# Mutating a minibinder against a mycobacterial DNA-binding protein

The target was a DNA-binding protein from Mycobacterium sp.

Target sequence: MQKALAPEISTWPEENPQLIGSKCASCSAVVFPRQDRCPHCSAGGMSEVKLPRKGTLVAWTTQGFAPGAPYIGPAGKDFVPFGVGLVQLDDVVRVEARLTESDPEKLKWGMDVELTMIPFATDAEGNEIITFAFQPA

Starting binder: RRVDIYVLDADRRIVYREEDLDLDDLLASPLDVDVPGLREPWLLIIVEDDDDVQVYKQKIYTDGEDYTLTVYLSQDGDEISAWISFNYPFN

Predicted complex (target, then binder):
């Protein structure tokens, strides 16, 4: 059985999943994930917005060590390095996310990427835990 | 017990340094590290714990804009782990 790592941040398991952010009614800022208060102007009029599935890669690195919480994947000698990137979604927001391509030499500034859902871990009951990532388009 | 953090540019020059930080303080609260206008900086984190020295070196690729990286440390037994987040304020 598949479960979302964070069901509140995306429309998954809907078909063609989208990340869910907030748009400020006062200053039009868009942020991810959703928030009750605007981090730009401190106003409280935040509305839910579905974010585009496609974007462009603006920064990246390779995570070489298992992170601390909330990371629950392989660790120690079993850790597999993974890519982490900052993805620009249209003009509205930048999202930090795992990348399915971990080789930094195969990544380029401004390359097209698209949202995908990937397995992150298996829980104690055998359920596959799903998280979001971006893949080369 | 002690942490030094450096950012190096493409010519291996130190453009940011924070030395003699307390490891316990960094385990409790992450550190923001400014990376102004560097496209391919290196982040270097040195952790000294008595006789042990652990070195973390991470290549970062950017679009040349200004970023603040948030550096996290965590400890599991004797192992120290480090990771970063791109702390970009807003579009």
């Amino acid at each position: 059985m598949q479960k979302a790592l964070a069901p509140e941040i995306s429309t998954w398991p809907e078909e063609n999943p989208q990340l869910i952010g907030s748009k400020c009614a006062s200053c039009s800022a868009v942020v991810f994930p959703r928030q009750d208060r605007c981090p730009h102007c401190s106003a409280g009029g935040m509305s839910e917005v579905k974010l585009p599935r496609k974007g462009t890669l603006v920064a990246w690195t390779t995570q070489g060590f298992a992170p601390g919480a909330p990371y629950i994947g392989p660790a120690g000698k079993d850790f597999v390095p993974f890519g982490v990137g900052l993805v620009q979604l249209d003009d509205v927001v930048r999202v930090e996310a795992r990348l399915t391509e971990s080789d930094p030499e195969k990544l380029k500034w401004g390359m097209d990427v698209e949202l995908t859902m990937i397995p992150f871990a298996t829980d104690a009951e055998g359920n596959e835990i799903i998280t979001f990532a971006f893949q080369p388009a | 017990r002690r942490v030094d953090i450096y950012v190096l540019d493409a010519d291996r020059r130190i453009v940011y340094r924070e030395e003699d930080l307390d490891l316990d303080d960094l385990l409790a609260s992450p550190l923001d590290v400014d990376v102004p206008g560097l496209r391919e900086p290196w982040l270097l984190i040195i952790v000294e714990d008595d006789d042990d020295v652990q070195v973390y070196k991470q290549k970062i690729y950017t679009d040349g804009e200004d970023y603040t990286l948030t550096v996290y440390l965590s400890q599991d037994g004797d192992e120290i782990s480090a990771w970063i987040s791109f702390n970009y304020p807003f579009n």

Every structure and binding outcome here came from a prediction, and none was measured.

1. For predicted binding to the target, E65R/E79L was harmful. The binder's loop residue Glu65 had formed a salt bridge with target Arg94, and arginine put a positive charge beside that same side chain. On binder strand 7, Glu79 had only grazed the target, and leucine made no steady contact. Charge repulsion was the likelier cause, although the mutations were not separated. The starting design remained the running best.

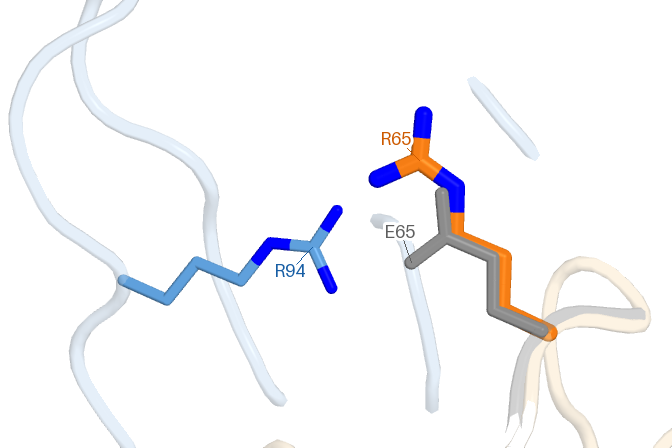
E65R beside target Arg94, with the old side chain in gray, the new one in orange and the target in blue. Only one of the repeated predictions is pictured each time, with dashes for its possible hydrogen bonds; the text counts only contacts that most of the models share.

2. In the model, Y56Q/Y61Q appeared to compromise binding severely, and it was dropped. Both tyrosines sat on binder strand 5, where Tyr56 lay against target Phe65, while Tyr61 paired its backbone with target Trp60 and rested on Trp60 and Pro104. The variant could not be placed reliably on the target, perhaps because flexible, polar glutamines were poor substitutes for broad rings on these nonpolar surfaces.

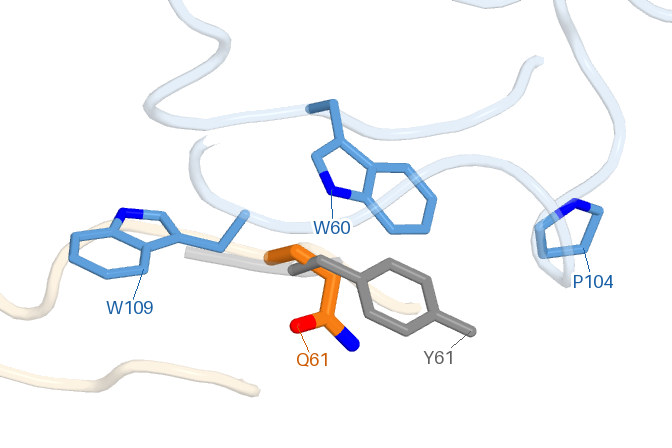
Y61Q with target Trp60, Pro104 and Trp109.

3. With Y67F/A82Q applied to the binder, predicted binding stayed about flat. Removing the hydroxyl of Tyr67, on strand 6, cost a hydrogen bond to target Arg94, and the ring kept its contact with Ala59 but not Leu86. On strand 7, Gln82 lost alanine's backbone hydrogen bond to target Gln63. Gains elsewhere, including a hydrogen bond from binder Tyr61 to target Glu105, may have compensated. Neither mutation was kept.

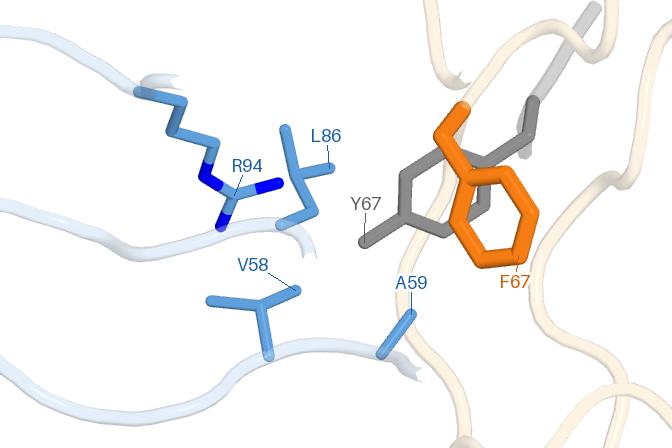
Y67F among target Val58, Ala59, Leu86 and Arg94.

4. When Y61I/E65D/Y88L went into the binder, predicted affinity fell sharply, and the running best stood. No trustworthy complex emerged, so only the old contacts offered clues. The mutations removed the ring lying on target Trp60 and Pro104, shortened the acid paired with Arg94, and replaced a loop tyrosine that had covered target Leu86 and Arg94. Any of these could have contributed.

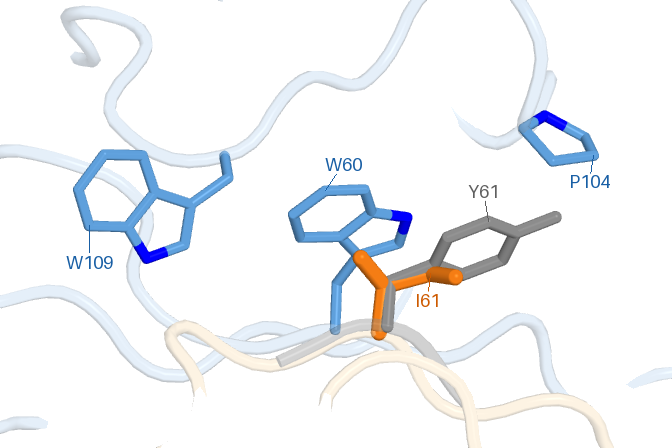
Y61I with target Trp60, Pro104 and Trp109.

5. For modelled binding, Y61N/Y88F was very harmful, and it was discarded. The binding geometry was again uncertain. Phenylalanine preserved the ring at binder position 88, whereas asparagine at 61 gave up most of the surface that had met target Trp60 and Pro104. That made Y61N the stronger suspect, without excluding a role for the hydroxyl of Tyr88.

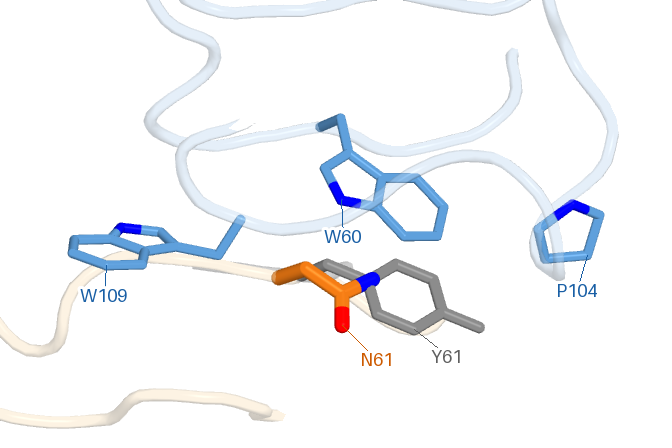
Y61N with target Trp60, Pro104 and Trp109.

6. By the prediction, Y61R/A82G appeared to weaken binding greatly and was not retained. There was no dependable pose to inspect. Arginine at binder position 61 might in principle have reached target Glu105, but it lacked tyrosine's ring. Glycine may also have loosened strand 7, where the backbone of Ala82 had bonded to target Gln63.

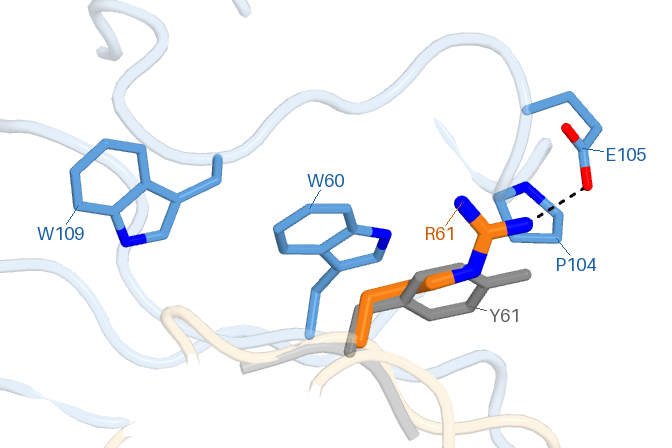
Y61R with target Trp60, Pro104, Glu105 and Trp109.

7. Once Y56F/N91L was applied, predicted binding went up, and this variant became the running best. Binder Phe56 still lay against target Phe65, so that contact needed no hydroxyl. The C-terminal Asn91 had touched target Val93 and bonded to the backbone of Arg94. In a shifted pose, leucine instead nestled among target Tyr71, Phe82, Arg98 and Phe120. Binder Gln58 and Ile60 gained packing, while Asp63 and Tyr67 lost their polar links to target Arg94. Covering the aromatic patch plausibly outweighed those losses, though neither mutation was tested alone.

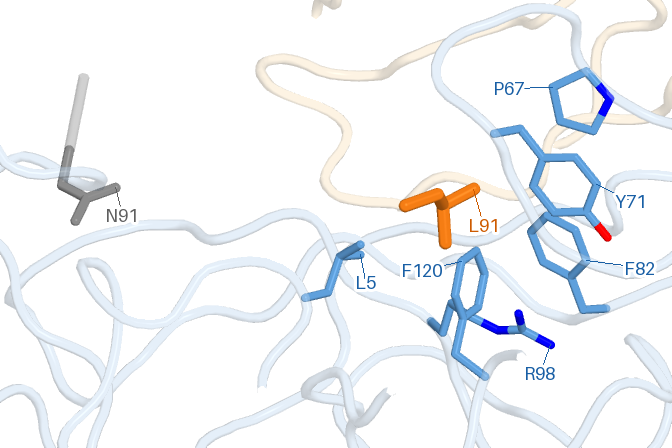
N91L with target Tyr71, Phe82, Arg98 and Phe120, the old binder laid onto the new pose.

8. When K57L/S81R/L91I was put into that design, computed affinity rose, and all three mutations were carried forward. On strand 7, Ser81 had only skimmed the target's Ala66, Pro67 and Gly68. The longer arginine lay along this loop and hydrogen-bonded to the Pro67 backbone, making it the most plausible source of the gain. Binder position 57 merely brushed target Phe65 before and after, and Ile91 retained only Phe82 and Arg98 of leucine's target partners.

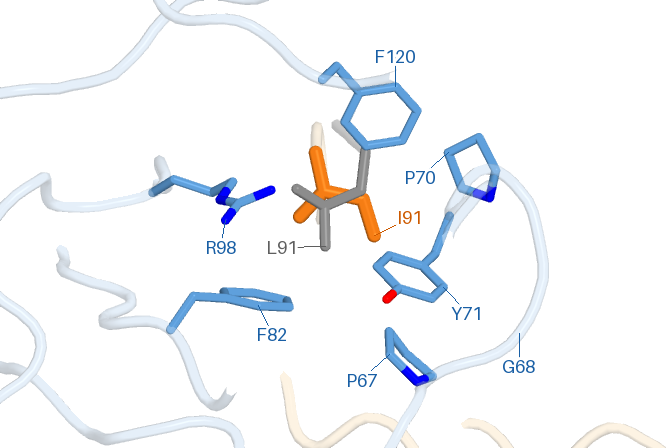
L91I with target Pro67, Tyr71, Phe82, Arg98 and Phe120.

9. For predicted binding, F56D/R81I/I91N was detrimental, and the running best was unchanged. Binder Asp56 no longer held target Phe65, and Ile81 moved onto that ring, giving up arginine's hydrogen bond to Pro67. As the pose shifted, binder Asn91 left target Phe82 and Arg98 to pair with the backbone of Phe32. Polar side chains at 56 and 91 probably suited the aromatic surfaces less well.

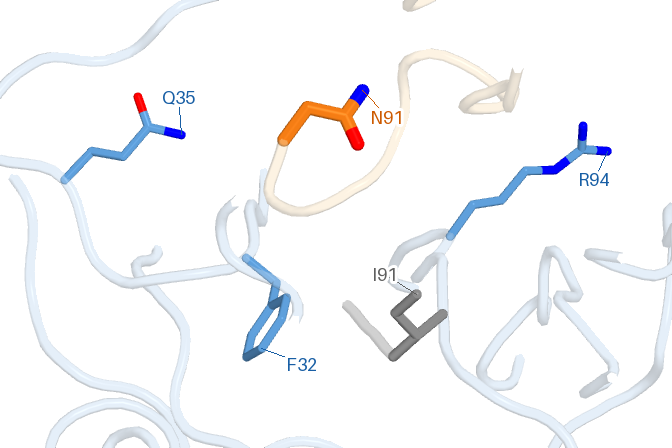
I91N with target Phe32, Gln35 and Arg94, the old binder laid onto the new pose.

10. According to the model, K59S/F90Y appeared to compromise binding, so it was set aside. On strand 5, Ser59 kept the backbone hydrogen bond to target Thr61, although neighbouring Ile60 lost its contact there. In the binder's tail, Phe90 had rested on target Ile9, Pro33 and Phe132, and tyrosine exchanged Pro33 for Ala6. A hydroxyl may have been unwelcome on this nonpolar patch, but these modest changes did not clearly explain the loss.

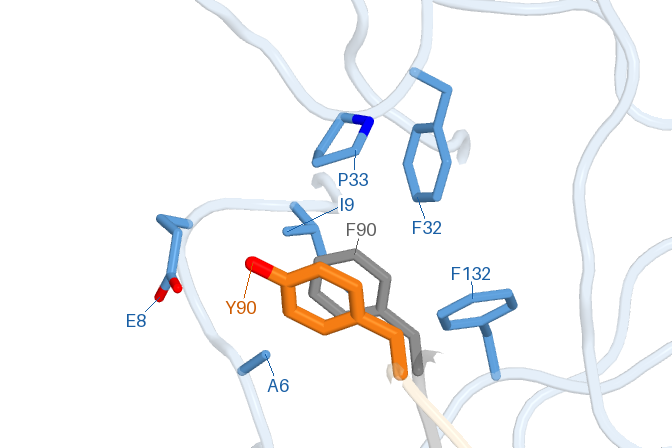
F90Y among target Ala6, Ile9, Pro33 and Phe132.

11. With Y61W/F86E/I91V applied, predicted binding went far down, and the variant was rejected. It had no reliable docked arrangement. The binder's loop residue Phe86 had covered target Ala59, Trp60, Thr61, Leu86 and Glu96, so glutamate would have brought a charge onto a largely nonpolar surface beside another acid. The bulkier ring at binder position 61 and the shorter reach of Val91 could have added to the damage.

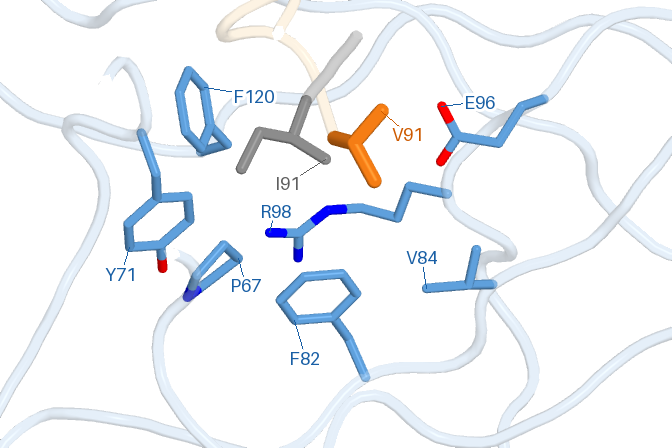
I91V with target Tyr71, Phe82, Val84, Arg98 and Phe120.

12. When F56M/Y61W/Y67L/F86H was introduced, expected affinity fell steeply, leaving the running best in place. Binder Trp61 kept the backbone pairing and the contacts with target Trp60 and Pro104. The visible losses lay elsewhere: Met56 hardly reached target Phe65, Leu67 only grazed target Ala59 and Leu86, and His86 held on to target Glu96 alone. Thinner hydrophobic packing at several sites was a reasonable explanation.

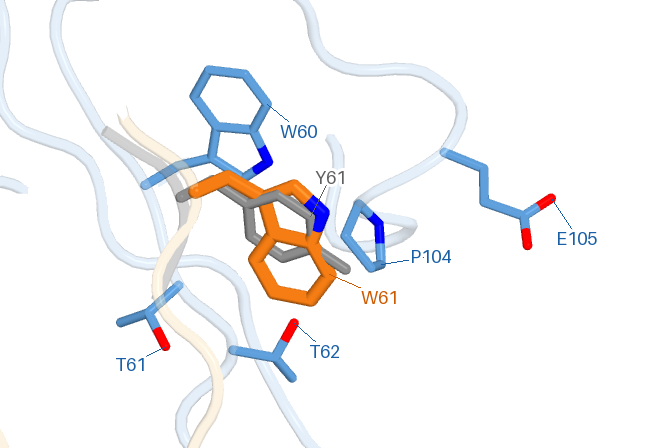
Y61W with target Trp60, Thr61, Pro104 and Glu105.

13. For computed binding, Y61V/D63I was highly damaging, and neither mutation survived. The binder's loop residue Asp63 had leaned on target Trp109 and hydrogen-bonded to it, close to where Tyr61 met target Trp60. The variant took a different pose in which neither new residue made steady contact, suggesting that this stretch had helped to set the binder's position.

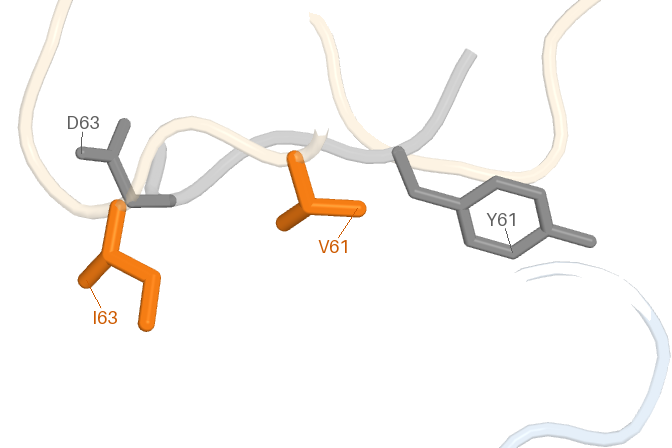
Y61V/D63I, the old binder laid onto the new pose, with no target residue near enough to draw.

14. In the prediction, Y61G/A82R appeared to impair binding and was not adopted. Binder Gly61 lost both the packing and the backbone pairing with target Trp60, and Arg82 lost alanine's contacts with target Gln63 and Phe65. The pose shifted, and binder Phe56 and Gln58 also came away from Phe65. Glycine can make the same backbone bonds as tyrosine, so the ring may have helped hold the strand in register.

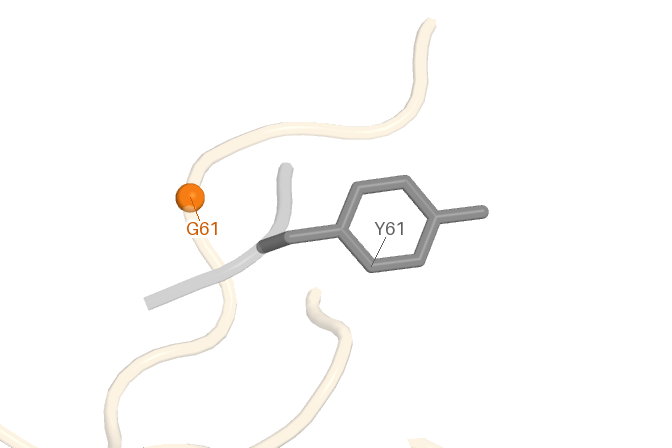
Y61G, the old binder laid onto the new pose, with no target residue near enough to draw.

15. After Q58H/Y61F/F90I/I91L was applied, modelled binding dropped a long way, and the running best held. Binder His58 still bonded to target Thr61 but lost Phe65, while Phe61 reproduced tyrosine's contacts with target Trp60 and Pro104. In the tail, Ile90 kept only target Phe132, and Leu91 met target Tyr71 and Phe120 in place of Phe82 and Arg98. Binder Ile60 and Phe86 also slipped off target Thr61. These scattered losses may have added up, but none clearly accounted for so large a fall.

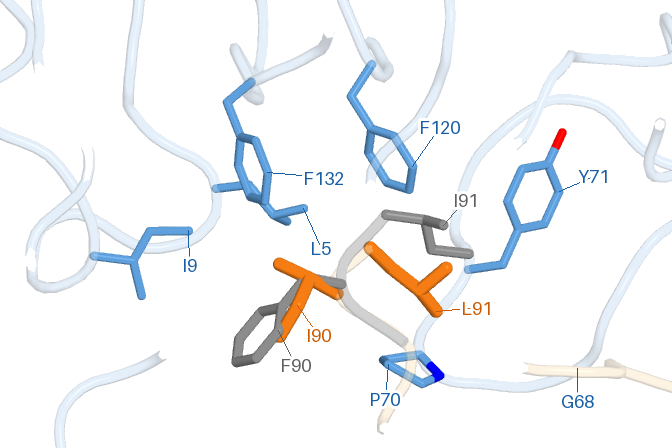
F90I/I91L with target Ile9, Tyr71, Phe120 and Phe132.

16. When A10E/L57K/D63E/I91L went in, predicted affinity rose, giving a new running best. This time binder Leu91 settled against target Pro67, Phe82 and Val84, with a backbone hydrogen bond to Arg98. Binder Glu63 stayed on target Trp109 without aspartate's hydrogen bond, Glu65 regained its salt bridge to target Arg94, and Tyr67 bonded to the backbone of target Val58. Binder positions 10 and 57 made little or no contact before or after. A better-seated tail and the added polar links probably helped, though no mutation could be credited alone.

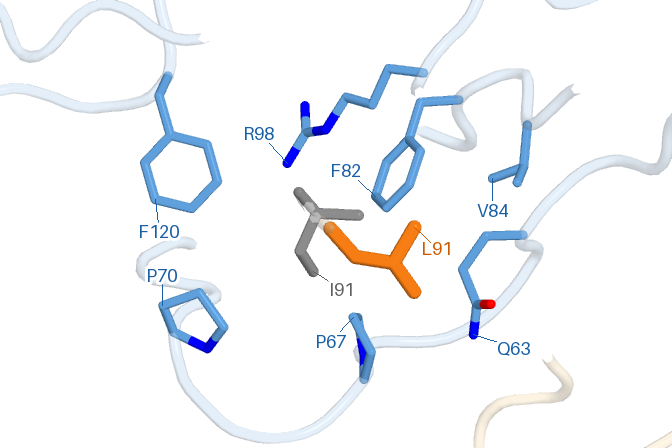
I91L with target Pro67, Phe82, Val84 and Arg98.

Variant 16 was the best overall. It differed from the start by A10E/Y56F/D63E/S81R/N91L and was predicted to bind far better.

Final binder: RRVDIYVLDEDRRIVYREEDLDLDDLLASPLDVDVPGLREPWLLIIVEDDDDVQVFKQKIYTEGEDYTLTVYLSQDGDEIRAWISFNYPFL

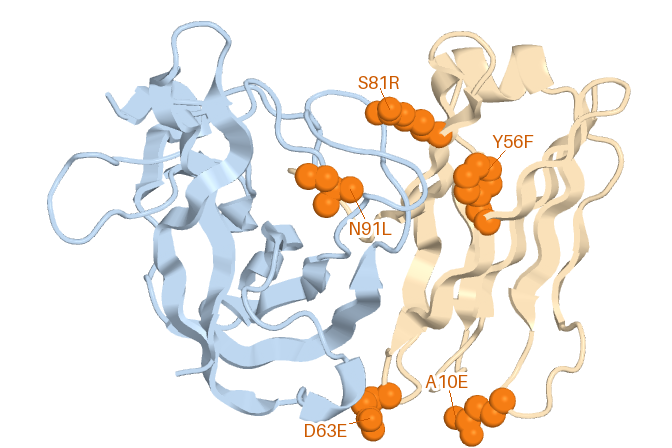
The final complex, with the target in pale blue, the binder in pale orange and the side chains that differ from the start as orange spheres.

The predictions favored a binder that paired strand 5 with the target's Trp60 strand and covered the surrounding nonpolar surface with rings. These were binder Tyr61 on target Trp60 and Pro104, Phe56 on target Phe65, and Tyr67 and Phe86 on target Ala59 and Leu86. Every variant that replaced Tyr61 fared worse, even with another aromatic residue, although each carried other mutations too.

At the binder's tail, the models preferred Phe90 against target Ile9, Pro33 and Phe132, and leucine or isoleucine at 91 against target Phe82. Leucine's exact partners varied with the accompanying mutations. The favored polar contacts included binder Arg81 along the target's Pro67 loop, Gln58 bonded to target Thr61, an acid at 63 beside target Trp109, and Glu65 opposite target Arg94.

With the caveat that mutations always came in groups, the predictions argued against a positive charge at binder position 65, small or polar replacements for the rings at 56, 61 and 86, a change from phenylalanine at 90, and asparagine at 91.